# Shaping a nanobody against a DUF4177 protein

The target is a small protein containing a DUF4177 domain.

Target sequence: MTTWEYATVPLMVHATKQILDNWGSDGWELVAVLPGAPTGTPTSTPEGNMVPPPPGNPVAYFKRPRGD

Starting nanobody: QVQLVESGGGLVQPGGSLRLSCAASGFSLSSPRIHYLGWFRQAPGQGLEAVAAIIGSRGSPYYADSVKGRFTISRDNSKNTLYLQMNSLRAEDTAVYYCAAFASGSRSSSGSEDYWGQGTLVTVSS

A model of the two together, with the target as the first chain:
Amino acid sequence: MTTWEYATVPLMVHATKQILDNWGSDGWELVAVLPGAPTGTPTSTPEGNMVPPPPGNPVAYFKRPRGD
Amino acid sequence: QVQLVESGGGLVQPGGSLRLSCAASGFSLSSPRIHYLGWFRQAPGQGLEAVAAIIGSRGSPYYADSVKGRFTISRDNSKNTLYLQMNSLRAEDTAVYYCAAFASGSRSSSGSEDYWGQGTLVTVSS
């Protein structure tokens, strides 16, 4: 049974093809590109690390089969 | 453990320059697992903006239109450090600047990021 792992990556206008090709070279398949979320307040982890809001840049969603 | 630590932020006048550093520990910035090294910024009341990136282990640098020609991203593998040289700074460059690394095989948290620094504040004001 195939199980999937996922990655999400911000895109940049002038780097989109390079980002897609680089992730593709490591077996990742593009699933979707969604617009970046508009502004929001950063959140914190329990350890105090800042978690920024989703970027305004578009976000690529990738999947690939889990290796076992 | 993986850690990214930014430094070099501060107050600067318009037209001035700053160099930000992002020291990595627990992994090599030249690792083939690293697909994307980037600088991001968030101005007050704004969303996060990707500013500059190095894509792939031998990749060329890429820039947002808002900073192209003024900012330079670079990597020093011997010091395991990513840099952002910021020249001709403008008031609209005021933001908290973050470095980030995106790698294969990492578990993603909400928002697609593998590792992020804590941020360094850059204030450009006359």
């Amino acid at each position: 049974m195939t199980t999937w792992e996922y990655a999400t990556v911000p895109l940049m206008v002038h780097a989109t093809k390079q980002i897609l090709d680089n992730w593709g070279s490591d077996g990742w398949e593009l699933v979707a590109v969604l617009p970046g979320a508009p502004t929001g307040t950063p959140t914190s982890t329990p350890e105090g690390n800042m978690v920024p809001p989703p970027p305004g840049n578009p976000v690529a969603y990738f999947k690939r089969p889990r290796g076992d | 453990q993986v850690q990214l630590v930014e430094s070099g932020g501060g107050l600067v006048q318009p037209g001035g320059s700053l160099r930000l550093s992002c020291a990595a520990s627990g992994f090599s910035l030249s690792s083939p697992r690293i697909h994307y090294l980037g600088w991001f910024r968030q101005a007050p009341g704004q969303g996060l903006e990707a500013v500059a990136a190095i894509i792939g282990s031998r990749g060329s640098p890429y820039y947002a239109d808002s900073v192209k020609g003024r900012f330079t991203i670079s990597r020093d593998n011997s010091k395991n450090t990513l840099y952002l040289q910021m020249n001709s700074l403008r008031a609209e460059d005021t933001a908290v600047y973050y470095c980030a690394a995106f790698a294969s095989g990492s578990r993603s948290s909400s928002g697609s990021e593998d590792y992020w620094g804590q941020g360094t504040l850059v204030t450009v004001s006359s």

The target's site includes a strand and loop bearing Pro10 and Met12, a helix presenting Ile19, Asn22, Trp23 and Asp26, and nearby Trp28 and Arg64. Numbering is sequential along each chain, with no antibody scheme applied.

All structures and outcomes here are computed, not measured. Each variant is made from and compared with the baseline, the best design so far.

## 1. His35 to Gly and Tyr62 to His

Do these mutations weaken or strengthen binding?

Prediction: Neither; it holds steady.

In the binder's CDR1 loop, Gly35 gives up hydrogen bonds to target Asn22 and Asp26. In CDR2, His62 gains one to the target's His14 backbone. That bond and new packing on target Trp23 may offset the loss. Neither mutation is kept.

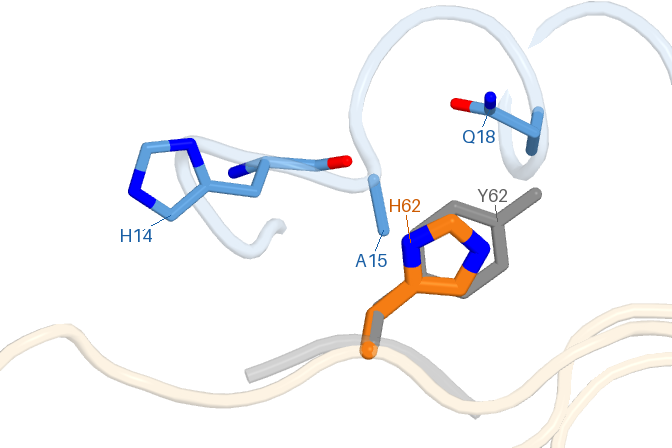
Tyr62 to His beside target His14, Ala15 and Gln18, with the old side chain gray, the new orange and target residues blue. Only one of the repeated predictions is pictured each time, with dashes for its possible hydrogen bonds; the discussion ignores those that don't recur across predictions.

## 2. Gly105 to Tyr and Ser112 to Asp

Would this CDR3 pair change how the nanobody binds?

Prediction: No, hardly at all.

Despite its size, Tyr105 only grazes target Trp28 and Arg64, while Asp112 finds no lasting partner. The baseline stands.

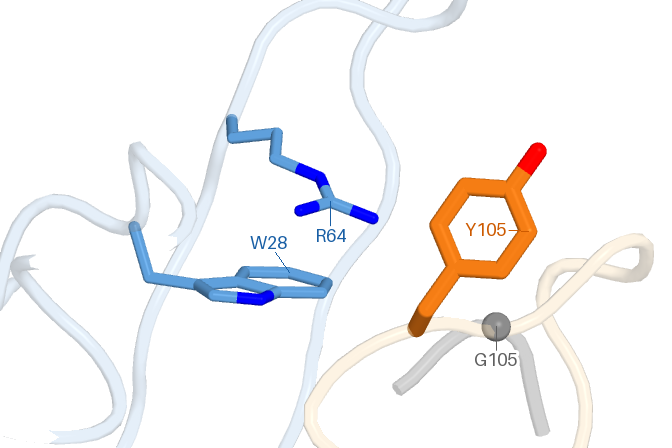
Gly105 to Tyr near target Trp28 and Arg64.

## 3. Gly105 to Glu

Is this variant a better binder than the baseline?

Prediction: No, they are on par.

Glu105 hydrogen-bonds to target Arg64, but through its backbone, so the added charge forms no salt bridge. Glycine stays.

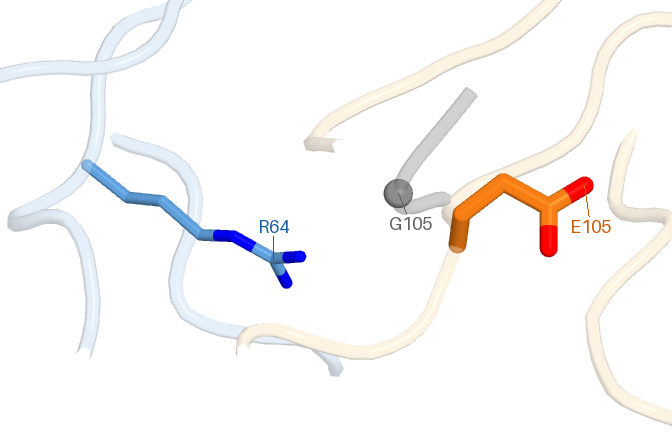
Gly105 to Glu beside target Arg64.

## 4. His35 to Lys

How does this mutation affect complex formation?

Prediction: It is favoured, and this variant becomes the baseline.

Histidine hydrogen-bonds to target Asn22 and Asp26. Lysine instead forms a salt bridge with Asp26 while still resting against target Trp23. Its hydrocarbon stem and positive tip probably suit this pairing of an aromatic ring and an acid.

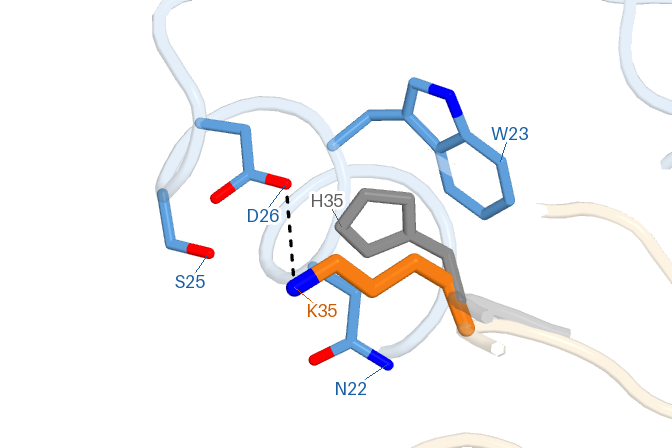
His35 to Lys with target Asn22, Trp23 and Asp26.

## 5. Lys35 to Leu

Does binding rise with leucine here?

Prediction: No, it falls sharply.

Leucine still touches target Trp23 but cannot form the salt bridge, and binder Tyr36 and Phe102 lose their own contact with Trp23. A purely nonpolar side chain seems a poor neighbour for target Asp26. Lys35 stays.

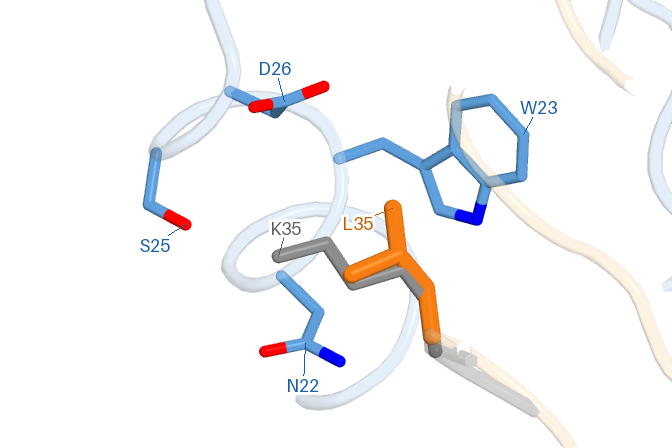
Lys35 to Leu with target Asn22, Trp23 and Asp26.

## 6. Arg107 to Asn and Ser109 to Tyr

Do these CDR3 mutations strengthen binding or weaken it?

Prediction: Neither; it stays level.

Asn107 loses arginine's contact with target Arg64, and binder position 109 has no stable partner before or after. The lost contact appears dispensable in this setting. Neither mutation is adopted.

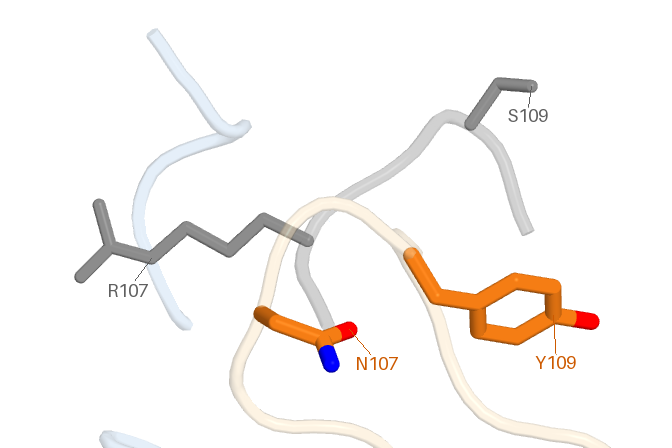
Arg107 to Asn and Ser109 to Tyr, with the old binder overlaid on the new pose.

## 7. Tyr36 to Ile

Would this CDR1 mutation make any difference to binding?

Prediction: Yes, the variant binds more strongly and becomes the baseline.

Isoleucine gives up tyrosine's contact with target Val9 and its hydrogen bond to the Pro10 backbone, but nestles among target Pro10, Met12, Ile19 and Trp23. Binder Phe40 and Ala53 now reach Met12 too. The smaller side chain may let these nonpolar surfaces fit more closely, outweighing the loss of binder Lys35's salt bridge.

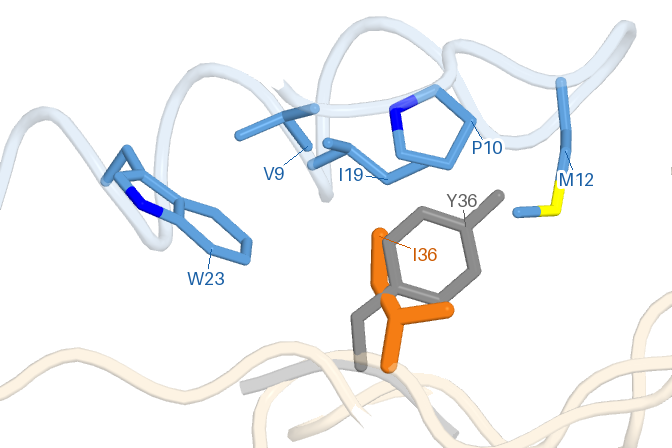
Tyr36 to Ile among target Val9, Pro10, Met12, Ile19 and Trp23.

## 8. Gly111 to Trp and Ser112 to Ile

Does this pair make a better binder?

Prediction: No, it roughly matches the baseline.

Ser112 lies against target Ala7 and Trp28, whereas neither replacement settles on the target. The added bulk apparently goes unused, and both mutations are dropped.

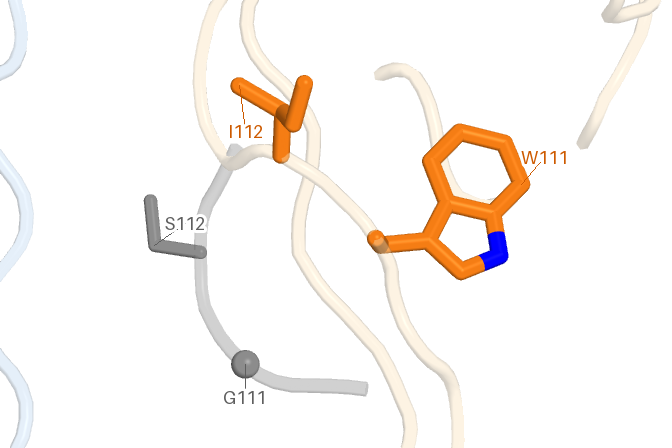
Gly111 to Trp and Ser112 to Ile, with the old binder overlaid on the new pose.

## 9. Ile55 to Trp and Ser104 to Ile

What do these mutations do to complex formation?

Prediction: It is strongly disfavoured.

In the baseline, Ile55 touches target Ile19, and Ser104 hydrogen-bonds to target Asp26 and Trp28. The variant cannot be placed reliably, so its contacts are unknown. Tryptophan's bulk, the missing serine hydroxyl or both could be responsible. The baseline stands.

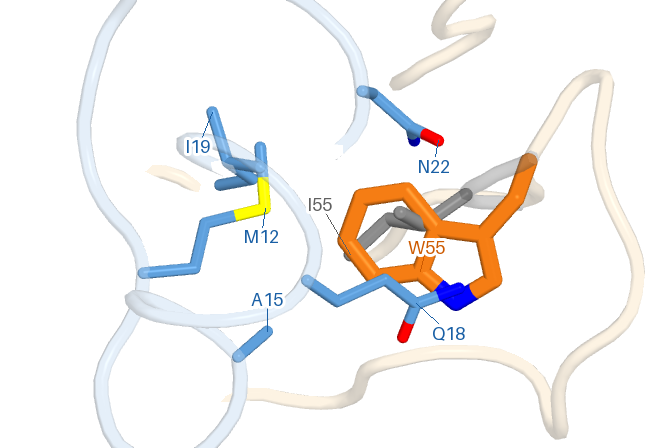
Ile55 to Trp near target Met12, Gln18, Ile19 and Asn22.

## 10. Asp114 to Ser

Does binding increase after this CDR3 mutation?

Prediction: No, it stays flat.

Neither side chain makes lasting contact with the target, which probably explains why the charge matters little. Asp114 remains.

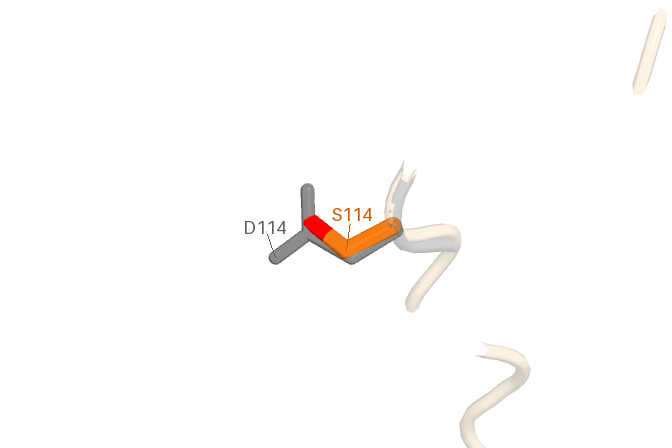
Asp114 to Ser, with no target residue close enough to draw.

## 11. Lys35 to His

Does restoring histidine weaken or strengthen binding?

Prediction: It weakens binding greatly.

Lys35 rests on target Asn22 and Trp23. Histidine keeps those contacts and adds a hydrogen bond to target Asp26, yet binder Ile36 loses its hold on target Pro10 and Trp23. The disturbed packing may cost more than the bond repays. Lys35 stays.

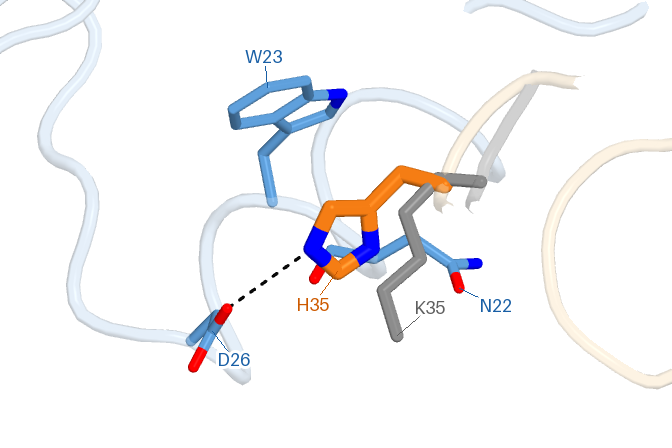
Lys35 to His with target Asn22, Trp23 and Asp26.

## 12. Ile36 to Met

Would methionine here bind any differently?

Prediction: Yes, far more weakly.

Met36 retains contact with target Pro10 and Met12 but loses Ile19 and Trp23. Binder Lys35 regains its salt bridge without rescuing the variant. Compact, branched isoleucine seems to fit this patch better than a flexible chain, and it stays.

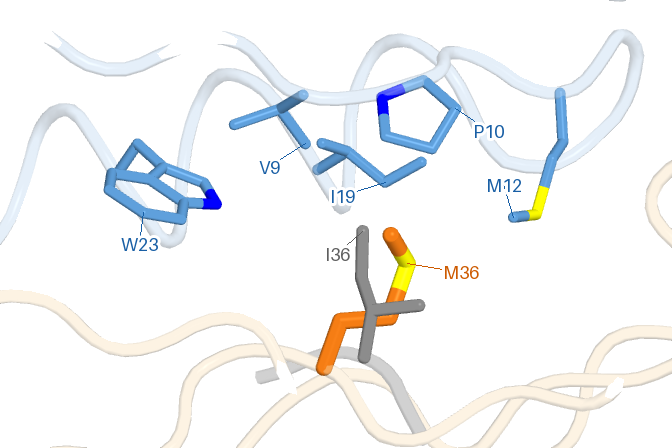
Ile36 to Met among target Pro10, Met12, Ile19 and Trp23.

## 13. Ser112 to Tyr

Is the tyrosine variant the better binder?

Prediction: No, the two are comparable.

Tyr112 keeps serine's contacts with target Ala7 and Trp28, reaches Trp23 and hydrogen-bonds to the target's Thr8 backbone. The contacts do not explain why this brings no gain. Ser112 remains.

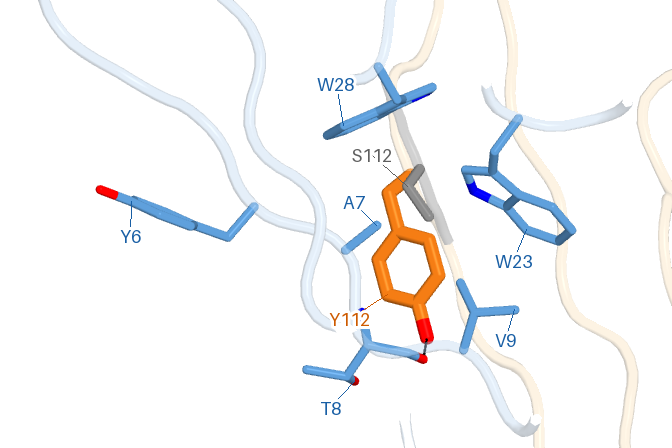
Ser112 to Tyr with target Ala7, Thr8, Trp23 and Trp28.

## 14. Phe102 to Tyr and Ser110 to Gly

How does complex formation respond to this CDR3 pair?

Prediction: It is favoured, and both mutations join the baseline.

Tyr102 sits against target Pro10 and Trp23, as phenylalanine does. Where Ser110 only brushes target Arg64, Gly110 makes a backbone hydrogen bond to it, and binder Arg107 now reaches target Gly67. Glycine's flexibility may help the loop settle, but neither mutation can be credited alone.

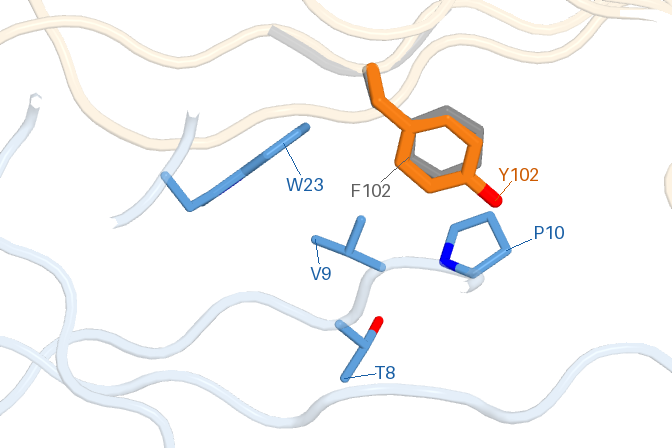
Phe102 to Tyr with target Thr8, Val9, Pro10 and Trp23.

## 15. Arg107 to Ile

Does binding rise with isoleucine at this position?

Prediction: No, it drops steeply.

Arg107 lies against target Arg64 and Gly67 and hydrogen-bonds to the target's Pro65 backbone. The variant has no dependable binding arrangement. Since asparagine is tolerated in variant 6, arginine may matter more in the current loop, or nonpolar, branched isoleucine may be especially unsuitable. Arg107 stays.

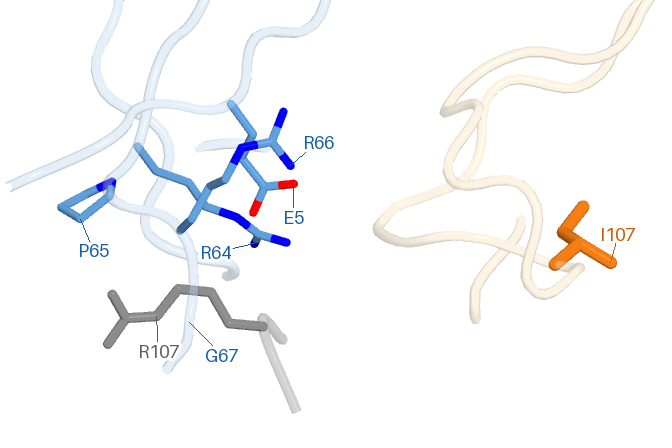
Arg107 to Ile, overlaid on the earlier design's pose, near target Arg64, Pro65 and Gly67.

## 16. Ala53 to Phe

Does this CDR2 mutation weaken or strengthen binding?

Prediction: It weakens binding severely.

Alanine's methyl group touches target Met12. A phenyl ring probably has too little room there, although the modelled complex is too uncertain to confirm a clash. Ala53 stays.

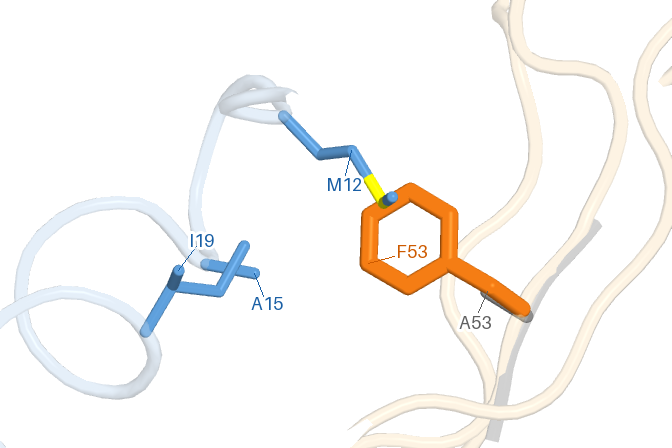
Ala53 to Phe, overlaid on the earlier design's pose, near target Met12, Ala15 and Ile19.

## What this target wants

The best design is variant 14, carrying His35 to Lys, Tyr36 to Ile, Phe102 to Tyr and Ser110 to Gly. It is predicted to bind far better than the starting nanobody, with a confidently modelled interface.

Final sequence: QVQLVESGGGLVQPGGSLRLSCAASGFSLSSPRIKILGWFRQAPGQGLEAVAAIIGSRGSPYYADSVKGRFTISRDNSKNTLYLQMNSLRAEDTAVYYCAAYASGSRSSGGSEDYWGQGTLVTVSS

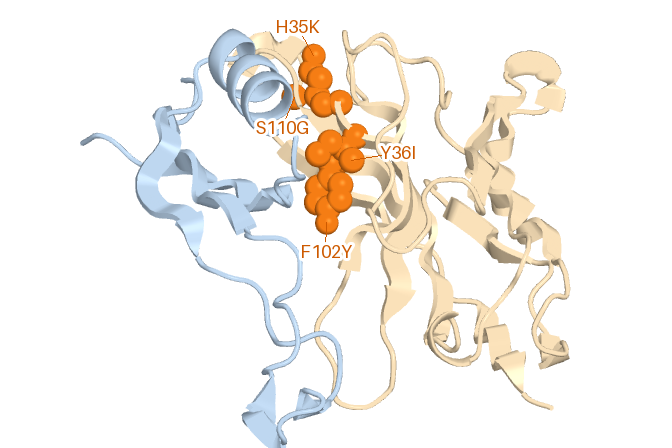
The final complex, with the target pale blue, the binder pale orange and side chains that differ from the start as orange spheres.

The predictions favour a close nonpolar fit around target Pro10, Met12, Ile19 and Trp23. The binder supplies it with branched Ile36 and Ile55, small Ala50 and Ala53, and aromatic rings at positions 40 and 102. At binder position 35 they favour lysine, perhaps because it lies along target Trp23 and keeps a positive charge near Asp26, even without a salt bridge.

Polar contacts border this patch. Binder Ser104 hydrogen-bonds to target Asp26 and Trp28, the backbones of binder Gly105 and Gly110 engage target Arg64, and binder Arg107 reaches the target's Pro65 backbone.

In the binder, the predictions argue against leucine or histidine at 35, methionine at 36, phenylalanine at 53, isoleucine at 107, and Trp55 combined with Ile104. Larger side chains at 105, 109, 111 and 112 bring no predicted gain in the variants tried.